# Shaping a minibinder against HypC/HupF

The surface covered on the target, the bacterial hydrogenase assembly chaperone HypC/HupF, runs from a patch of strands and loops, past the N-terminus, to a helix rich in leucine and acidic residues. An 81-residue minibinder lies across it with three helices.

Target sequence: MCLAVPGKIIKIKDETKIAEVDFGSVVRKASLRLLPDAKVGDWVLVHAGFAIQVLHEQDAMETLKLLEELAQCEPE

Starting binder: DHDDDDDDDELLEELLRRLKEDQEELDDLIKRLEKRLDETDDDDTKKRIRRLLGSPALRRFMERYRRTYRRVVRILRRRKN

This is the structural model for those sequences.
């Protein structure tokens, strides 16, 4: 199961609207095509290579905690 | 050789497919948690699962998928017209 994950934008290439998004242990690229107003420092929910929603920091932390709890309740 | 809009449409259609698949997988996850809630006798496990199933955080997370899905559908419809 590949769920959307919050990360923090650390760099944006304005010409291509591609963000580098920090997920803690890894930095991945994500398209900002759906979120033209996103800025470096914003938290974003990333899915399938797209940033799909800007999140307030509190909401990003809430989502990360939810994903951790879901992983603990879903044995492999 | 192709218009950049055509390439964007293919990427957005792929996003749409993945959003639908994830909504189905989340529905299946919820069903598995409901089944486990019925089958377990462990009070701590029951409390944890009930908290997750009733969680506003889970509801907001699922709604973000639905909102994005509808938004991408509208973008693709505008290009079709």
């Amino acid at each position: 199961m590949c769920l959307a994950v919050p990360g923090k934008i650390i760099k944006i290439k304005d010409e291509t609207k591609i963000a580098e998004v920090d997920f803690g242990s890894v930095v991945r690229k994500a398209s900002l095509r759906l979120l033209p107003d996103a800025k470096v420092g914003d938290w974003v929910l990333v899915h399938a290579g797209f940033a799909i929603q800007v999140l307030h920091e509190q909401d990003a932390m809430e989502t990360l905690k939810l994903l951790e709890e879901l992983a603990q309740c879903e044995p492999e | 050789d192709h218009d950049d809009d055509d390439d964007d449409d293919e990427l957005l259609e792929e996003l749409l497919r993945r959003l639908k698949e994830d909504q189905e997988e989340l529905d299946d996850l919820i069903k598995r948690l409901e089944k486990r809630l019925d089958e377990t006798d462990d009070d701590d496990t029951k409390k944890r699962i009930r908290r997750l199933l009733g969680s506003p955080a889970l509801r907001r997370f699922m709604e973000r998928y639905r909102r994005t899905y509808r938004r991408v559908v509208r973008i693709l419809r505008r290009r079709k017209n």

All structures and effects on binding described here are computed predictions, with no laboratory measurement behind them. Each design mutates the binder that is the running best at that point.

## 1. Leu12Asp, Asp22Gln, Arg64Glu

In the starting binder, Leu12 rests on target Phe50, Asp22 hydrogen-bonds to target His47, and Arg64 lies across target Leu45, Gln53 and Leu55. The combination is predicted to be very harmful and is dropped.

Asp12 forms a salt bridge with target Arg33, which binder Asp8 loses. Gln22 bonds to the backbone of target Cys2, and Glu64 touches only target Gln53. Lost hydrophobic cover on Phe50 may contribute.

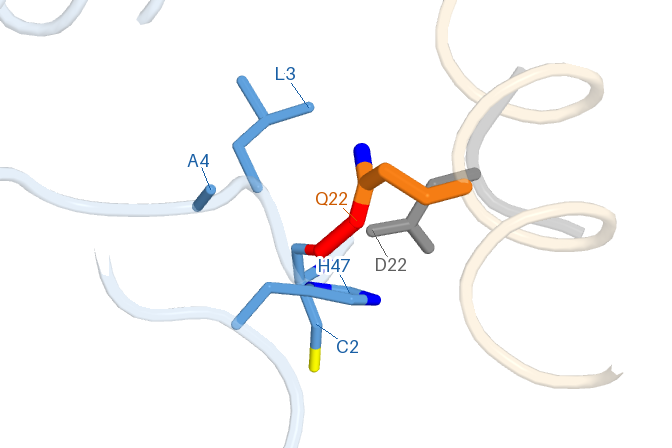
Asp22Gln, with the old side chain gray, the new one orange, and target Cys2, Leu3, Ala4 and His47 blue. Each close-up shows one of several predicted models, with close polar atoms joined by dashes; the discussion ignores those that don't recur across predictions.

## 2. Arg18Ala

Arg18, in helix 1, leans against target Ala48. Trimming it is predicted to be helpful, and this design becomes the running best.

Ala18 meets target His47, binder Asp22 gains contact with target Leu3, and binder Arg64 pairs with target Asp59. A small side chain probably lets the helix settle more closely.

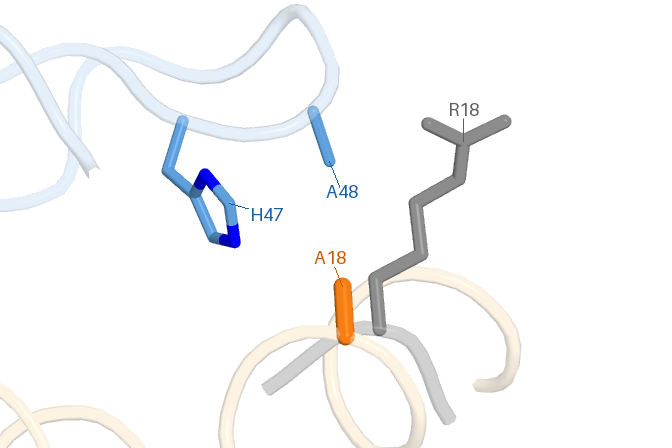
Arg18Ala beside target His47 and Ala48.

## 3. Leu15Val, Leu52Glu, Arg79Tyr

Leu15 touches target His47, Phe50 and Ile52, while Leu52, in helix 2, touches target Glu69, Leu70 and Cys73. Arg79 has no stable partner. Predicted to be very harmful, the set is discarded.

Val15 reaches only target Phe50, Glu52 brings a negative charge near target Glu69, and Tyr79 stays free. Thinner packing and charge repulsion are both plausible costs.

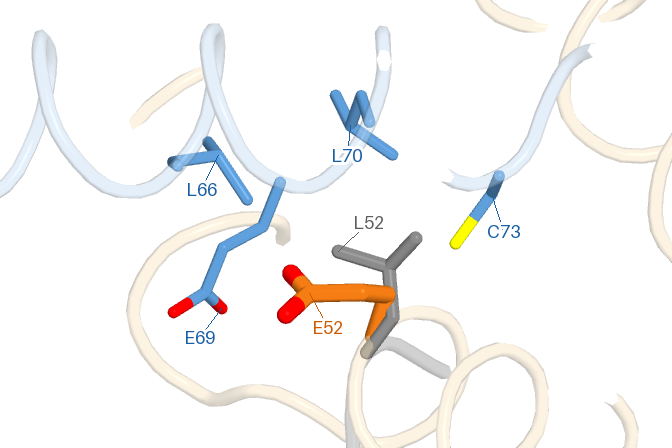
Leu52Glu facing target Leu66, Glu69, Leu70 and Cys73.

## 4. Leu15Phe, Arg60His, Phe61Trp

Leu15 sits against target His47, Phe50 and Ile52. In helix 3, Arg60 pairs with target Glu62, and Phe61 nests among target Leu3, Ala4, Thr63, Leu66 and Leu67. These mutations are predicted to be strongly harmful and are not kept.

His60 loses the salt bridge. Phe15 touches more of the target, and Trp61 bonds to the backbone of target Ala4, but the larger rings may crowd sites that were already filled.

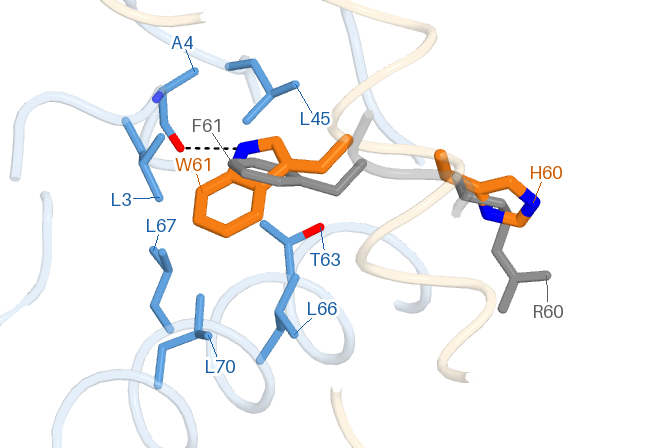
Phe61Trp and Arg60His, with target Leu3, Ala4, Leu66 and Leu70.

## 5. Arg64His

Arg64 covers target Leu45 and Leu55, hydrogen-bonds to target Gln53 and pairs with target Asp59. Histidine is predicted to be harmless but no better, so the running best stands.

His64 keeps the packing and hydrogen bond, while binder Arg60 takes over the salt bridge. A positive charge at 64 appears dispensable.

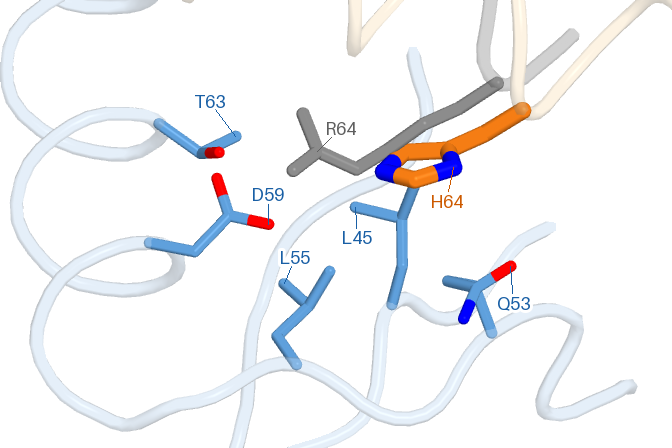
Arg64His among target Leu45, Gln53, Leu55 and Asp59.

## 6. Ala18Gln, Phe61Leu, Tyr65Ala

Ala18 touches target His47, Phe61 fills its leucine-lined pocket, and Tyr65 bonds to the backbone of target Ala4. Replacing all three is predicted to be very harmful, and the design is set aside.

Gln18 only grazes the target, Leu61 retains just target Leu66, and Ala65 has no lasting contact. Removing both rings probably hollows out the centre of the interface.

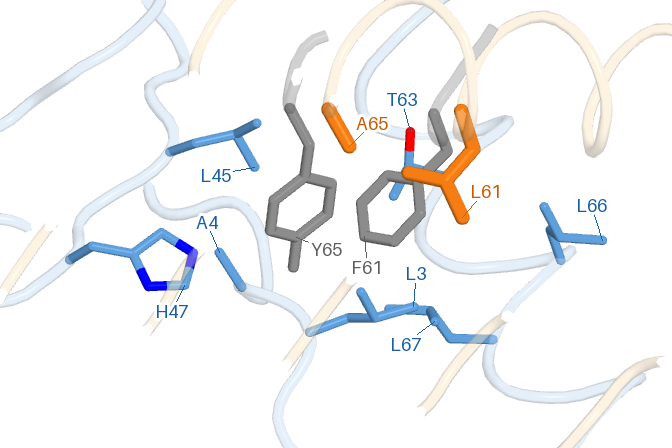
Phe61Leu and Tyr65Ala near target Leu3, Ala4, His47 and Leu66.

## 7. Arg64Asp, Thr68Ala, Val72Thr

Along helix 3, Arg64 contacts target Leu45, Gln53, Leu55 and Asp59, Thr68 meets target Ile52, and Val72 meets target Leu34. Together the mutations are predicted to be helpful, and all enter the running best.

Asp64 keeps target Leu45 and Gln53, Ala68 keeps target Ile52, and Thr72 just brushes target Leu34. Binder Leu15 and Ala57 gain target Leu34 and Leu66, respectively. Shorter side chains may seat the helix better, though no single mutation can be credited.

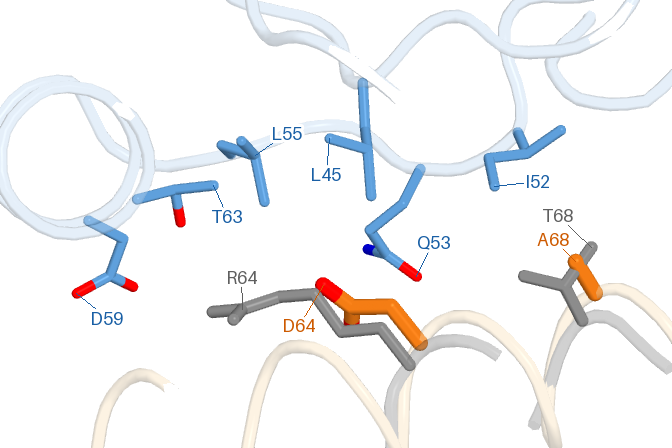
Arg64Asp and Thr68Ala over target Leu45, Ile52 and Gln53.

## 8. Leu11Phe, Leu26Val, Arg48Phe

Leu11, Leu26 and Arg48 touch target Phe50, Leu3 and Cys73, respectively. The effect is predicted to be very harmful, leaving the running best unchanged.

Phe48 lies against target Glu69 and Cys73, but Phe11 and Val26 hardly reach their partners, and binder Leu15 loses target His47. Looser packing along helix 1 is a possible cause.

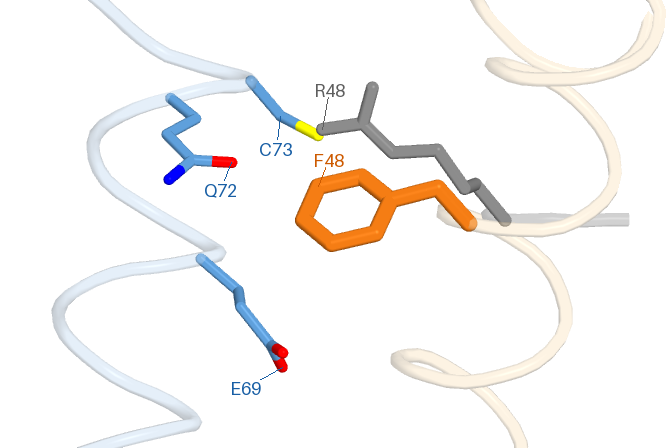
Arg48Phe beside target Glu69, Gln72 and Cys73.

## 9. Leu11Trp, Leu15Tyr, Phe61Trp

Both leucines touch target Phe50, Leu15 also meets target Leu34 and His47, and Phe61 occupies the central pocket. Enlarging them is predicted to be harmful, so none of the mutations is kept.

Trp11 reaches target Arg33, Tyr15 bonds to target His47, and Trp61 bonds to the target Ala4 backbone. However, binder Leu12 and Leu26 lose their contacts, suggesting that the added bulk displaces neighbours.

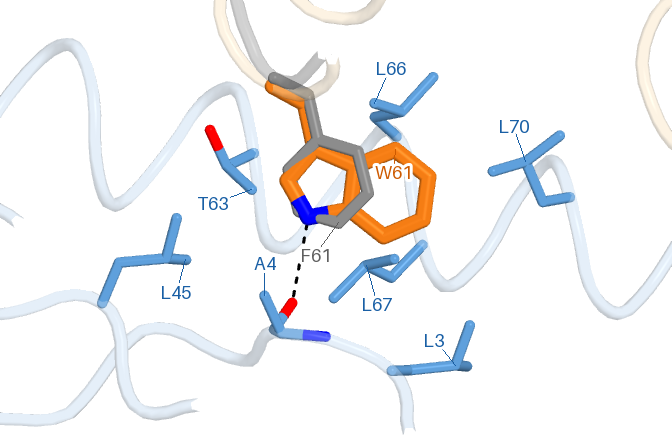
Phe61Trp amid target Leu3, Ala4, Leu45, Leu66 and Leu70.

## 10. Glu25Leu

Glu25 lies against target Met1. The swap is predicted to be harmless, without a gain, and is not adopted.

Leu25 touches the same methionine. This chain end may be too exposed to reward a hydrophobic partner.

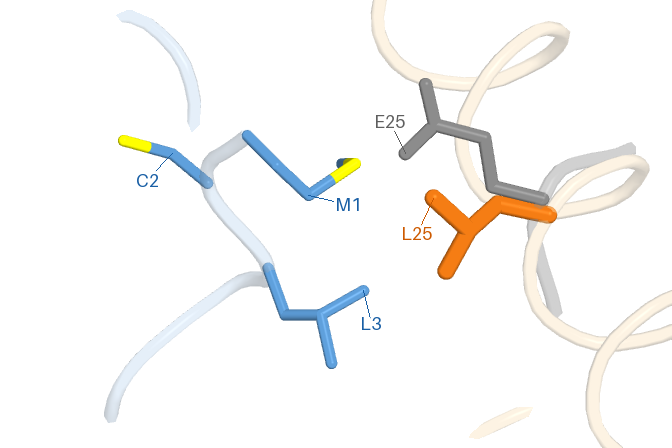
Glu25Leu next to target Met1, Cys2 and Leu3.

## 11. Leu29Lys, Arg60Lys, Arg67Gln

Leu29 touches target Leu70 and Glu74, Arg60 pairs with target Asp59 and Glu62, and Arg67 bonds to target Gln53. The running best stays, as the set is predicted to be merely harmless.

Lys29 gains a salt bridge to target Glu74, Lys60 loses its bridges, and Gln67 preserves the hydrogen bond. Gains and losses may cancel.

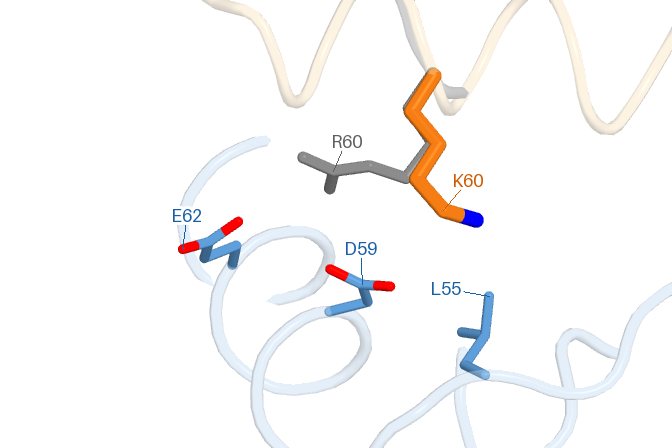
Arg60Lys near target Leu55, Asp59 and Glu62.

## 12. Arg32Tyr, Arg48Gln, Leu52Ile

Arg32 pairs with target Glu74, while Arg48 and Leu52 both touch target Cys73. This trio is predicted to be helpful and joins the running best.

Tyr32 rests on target Pro75. Gln48 adds a hydrogen bond to target Gln72, and binder Ile52 adds contact with target Glu69, both keeping Cys73. Aromatic rings pack well against proline, and the combined fit around the target's helix end plausibly outweighs the lost salt bridge.

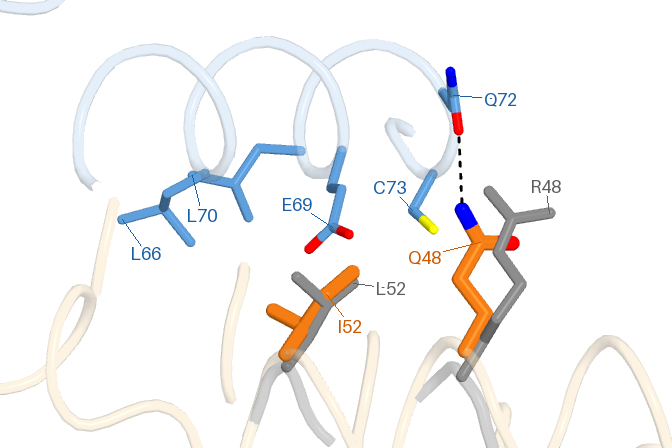
Leu52Ile and Arg48Gln against target Glu69, Gln72 and Cys73.

## 13. Arg79Leu

Arg79 sits near another positive charge, target Arg33. Leucine here is predicted to be harmless, with no advantage, and is not retained.

Leu79 only skims that arginine. The repulsion it removes was probably weak, as water screens exposed charges.

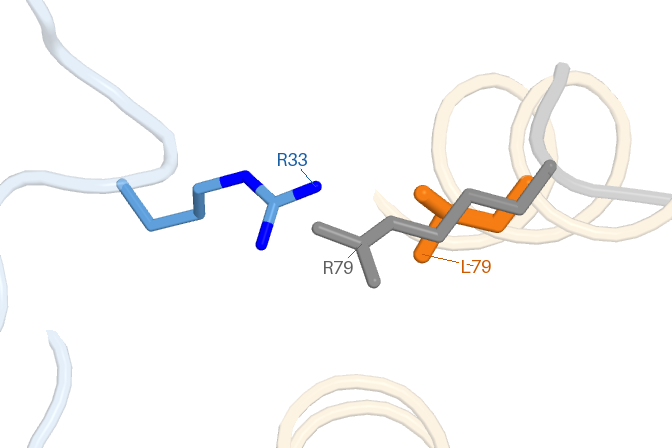
Arg79Leu opposite target Arg33.

## 14. Asp44Arg

Asp44, in helix 2, has no regular contact with the target. Reversing its charge is predicted to be harmless, and the running best holds.

Arg44 finds no partner either, which likely explains the lack of change.

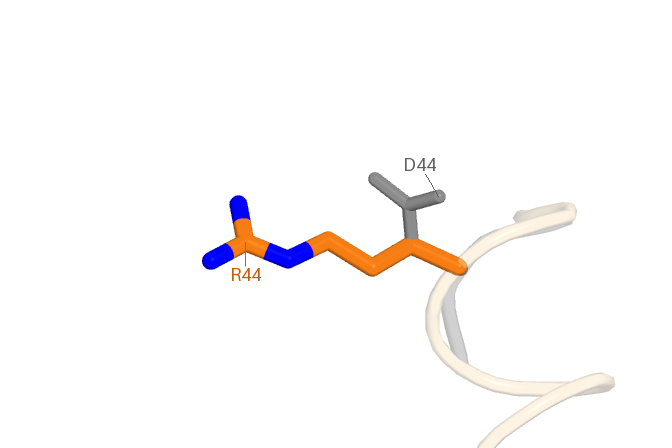
Asp44Arg, with no target residue close enough to draw.

## 15. Leu11Ala, Glu39Ala, Arg79Leu

Leu11 touches target Phe50, Glu39 lacks a partner, and Arg79 lies near target Arg33. The mutations are predicted to be harmless but bring no improvement, so they are left out.

Ala11 still reaches Phe50, Ala39 remains free, and Leu79 makes only glancing contact. Position 11 seems not to need a large side chain.

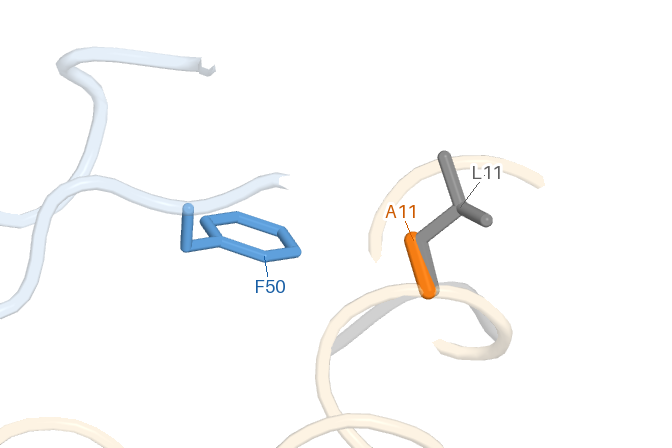
Leu11Ala beside target Phe50.

## 16. Asp8Gln

Asp8 forms a salt bridge with target Arg33. Neutralizing it is predicted to be harmless, and the running best is unchanged.

Gln8 lies against the same arginine and hydrogen-bonds to it, apparently an adequate substitute for the charge pair.

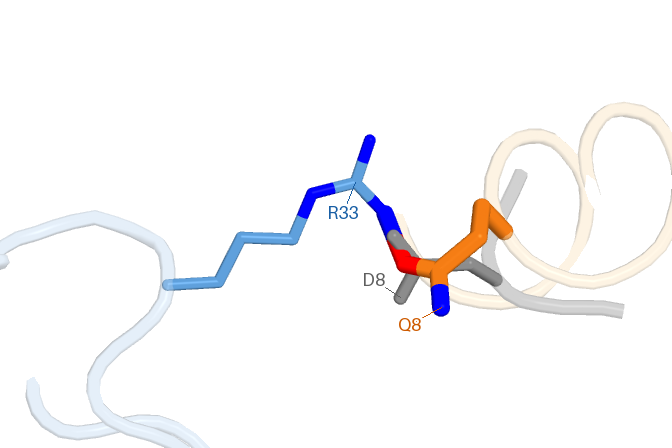
Asp8Gln alongside target Arg33.

## 17. Thr72Arg

Thr72 makes faint contact with target Leu34. This single mutation is predicted to be very harmful and is rejected.

Arg72 presses on Leu34 and bonds to the backbone of target Ile52. Meanwhile, binder Leu12 loses target Phe50, and binder Asp64 and Arg67 lose target Gln53. The long side chain probably acts as a wedge, disrupting more than it adds.

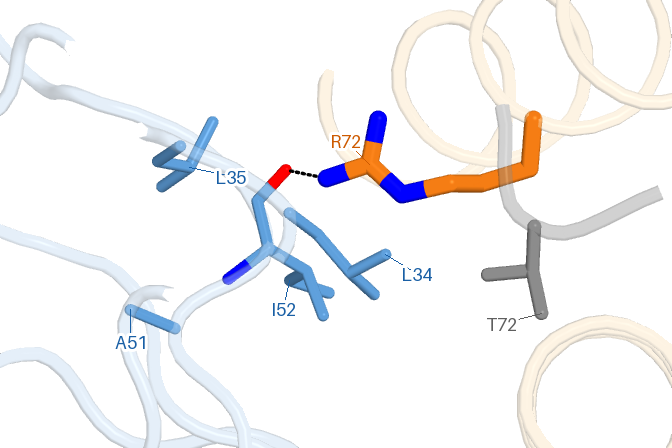
Thr72Arg among target Leu34, Leu35, Ala51 and Ile52.

## 18. Leu12Lys, Asp22Phe, Ala68Gly

Leu12 covers target Phe50, Asp22 bonds to target His47, and Ala68 touches target Ile52. The changes are predicted to be strongly harmful and are abandoned.

Lys12 loses contact, Phe22 trades the hydrogen bond for packing against target Leu3, and Gly68 scarcely reaches its partner. Binder Tyr65 also loses its bond to target Ala4. Any of these losses could matter, and glycine may weaken the helix too.

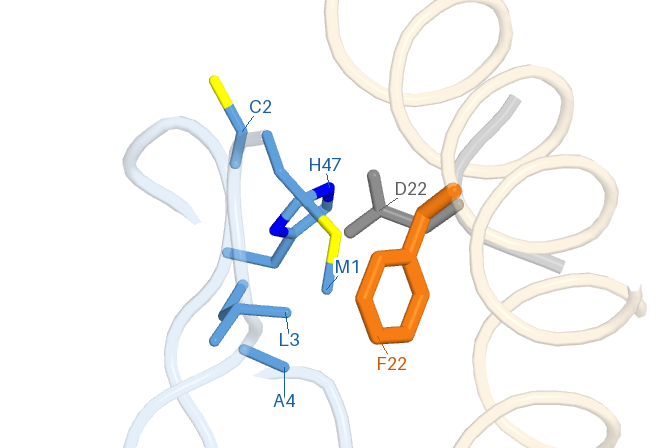
Asp22Phe near target Cys2, Leu3, Ala4 and His47.

## 19. Leu11Tyr, Ala18Gln, Phe61Trp

Leu11 touches target Phe50, Ala18 touches target His47, and Phe61 sits in the central pocket. Once combined, the mutations are predicted to be very harmful, and none is carried forward.

Tyr11 keeps Phe50, Gln18 shifts to target Ala48, and Trp61 again bonds to the target Ala4 backbone. Binder Ile75 loses target Leu34. Crowding is possible, but these modest contact changes do not clearly explain so large an effect.

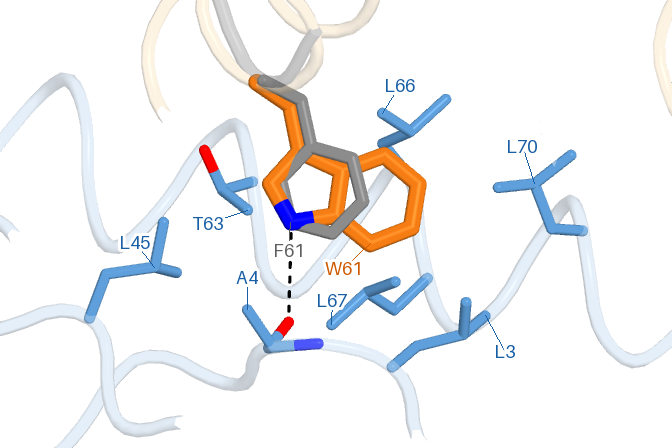
Phe61Trp surrounded by target Leu3, Ala4, Thr63, Leu66 and Leu67.

## What the target wants from a binder

The overall best is design 12, which carries Arg18Ala, Arg32Tyr, Arg48Gln, Leu52Ile, Arg64Asp, Thr68Ala and Val72Thr. It is predicted to be far better than the start, with a confidently modelled interface.

Final binder: DHDDDDDDDELLEELLRALKEDQEELDDLIKYLEKRLDETDDDDTKKQIRRILGSPALRRFMEDYRRAYRRTVRILRRRKN

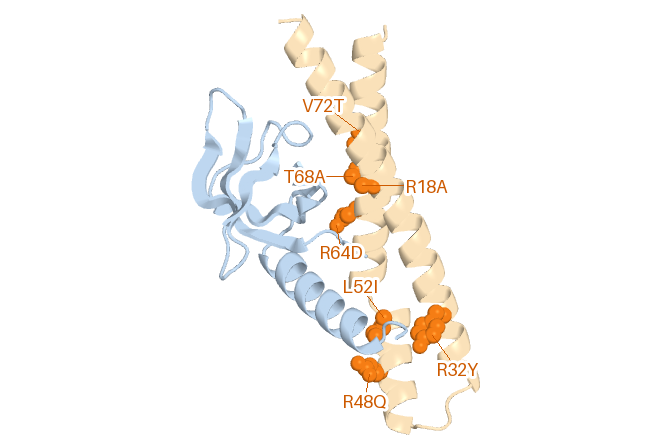
The final complex, with the target pale blue, the binder pale orange, and side chains that differ from the start as orange spheres.

At the centre, the predictions favor binder Phe61 in the target's leucine-lined pocket, with Tyr65 bonded to the target Ala4 backbone. Along helix 1, they favor leucines at 12 and 15 over target Phe50, Leu26 against target Leu3, and a small Ala18 and hydrogen-bonding Asp22 at target His47. Of these preferences, only Ala18 is tested alone.

Facing the target's strands and Leu34, the favored design has compact residues at binder positions 64, 68 and 72. At the end of the target's helix, it combines aromatic Tyr32, polar Gln48 and hydrophobic Ile52. Binder positions 8, 25, 44 and 79 tolerate the substitutions tried.

The predictions argue against arginine at binder position 72. Less directly, they disfavor charge at 12, an acid at 52, aromatic rings at 11 and 15, and tryptophan or leucine at 61, all tried only alongside other mutations. They tend to favor preserving the fit across the whole surface over gaining a local hydrogen bond through extra bulk.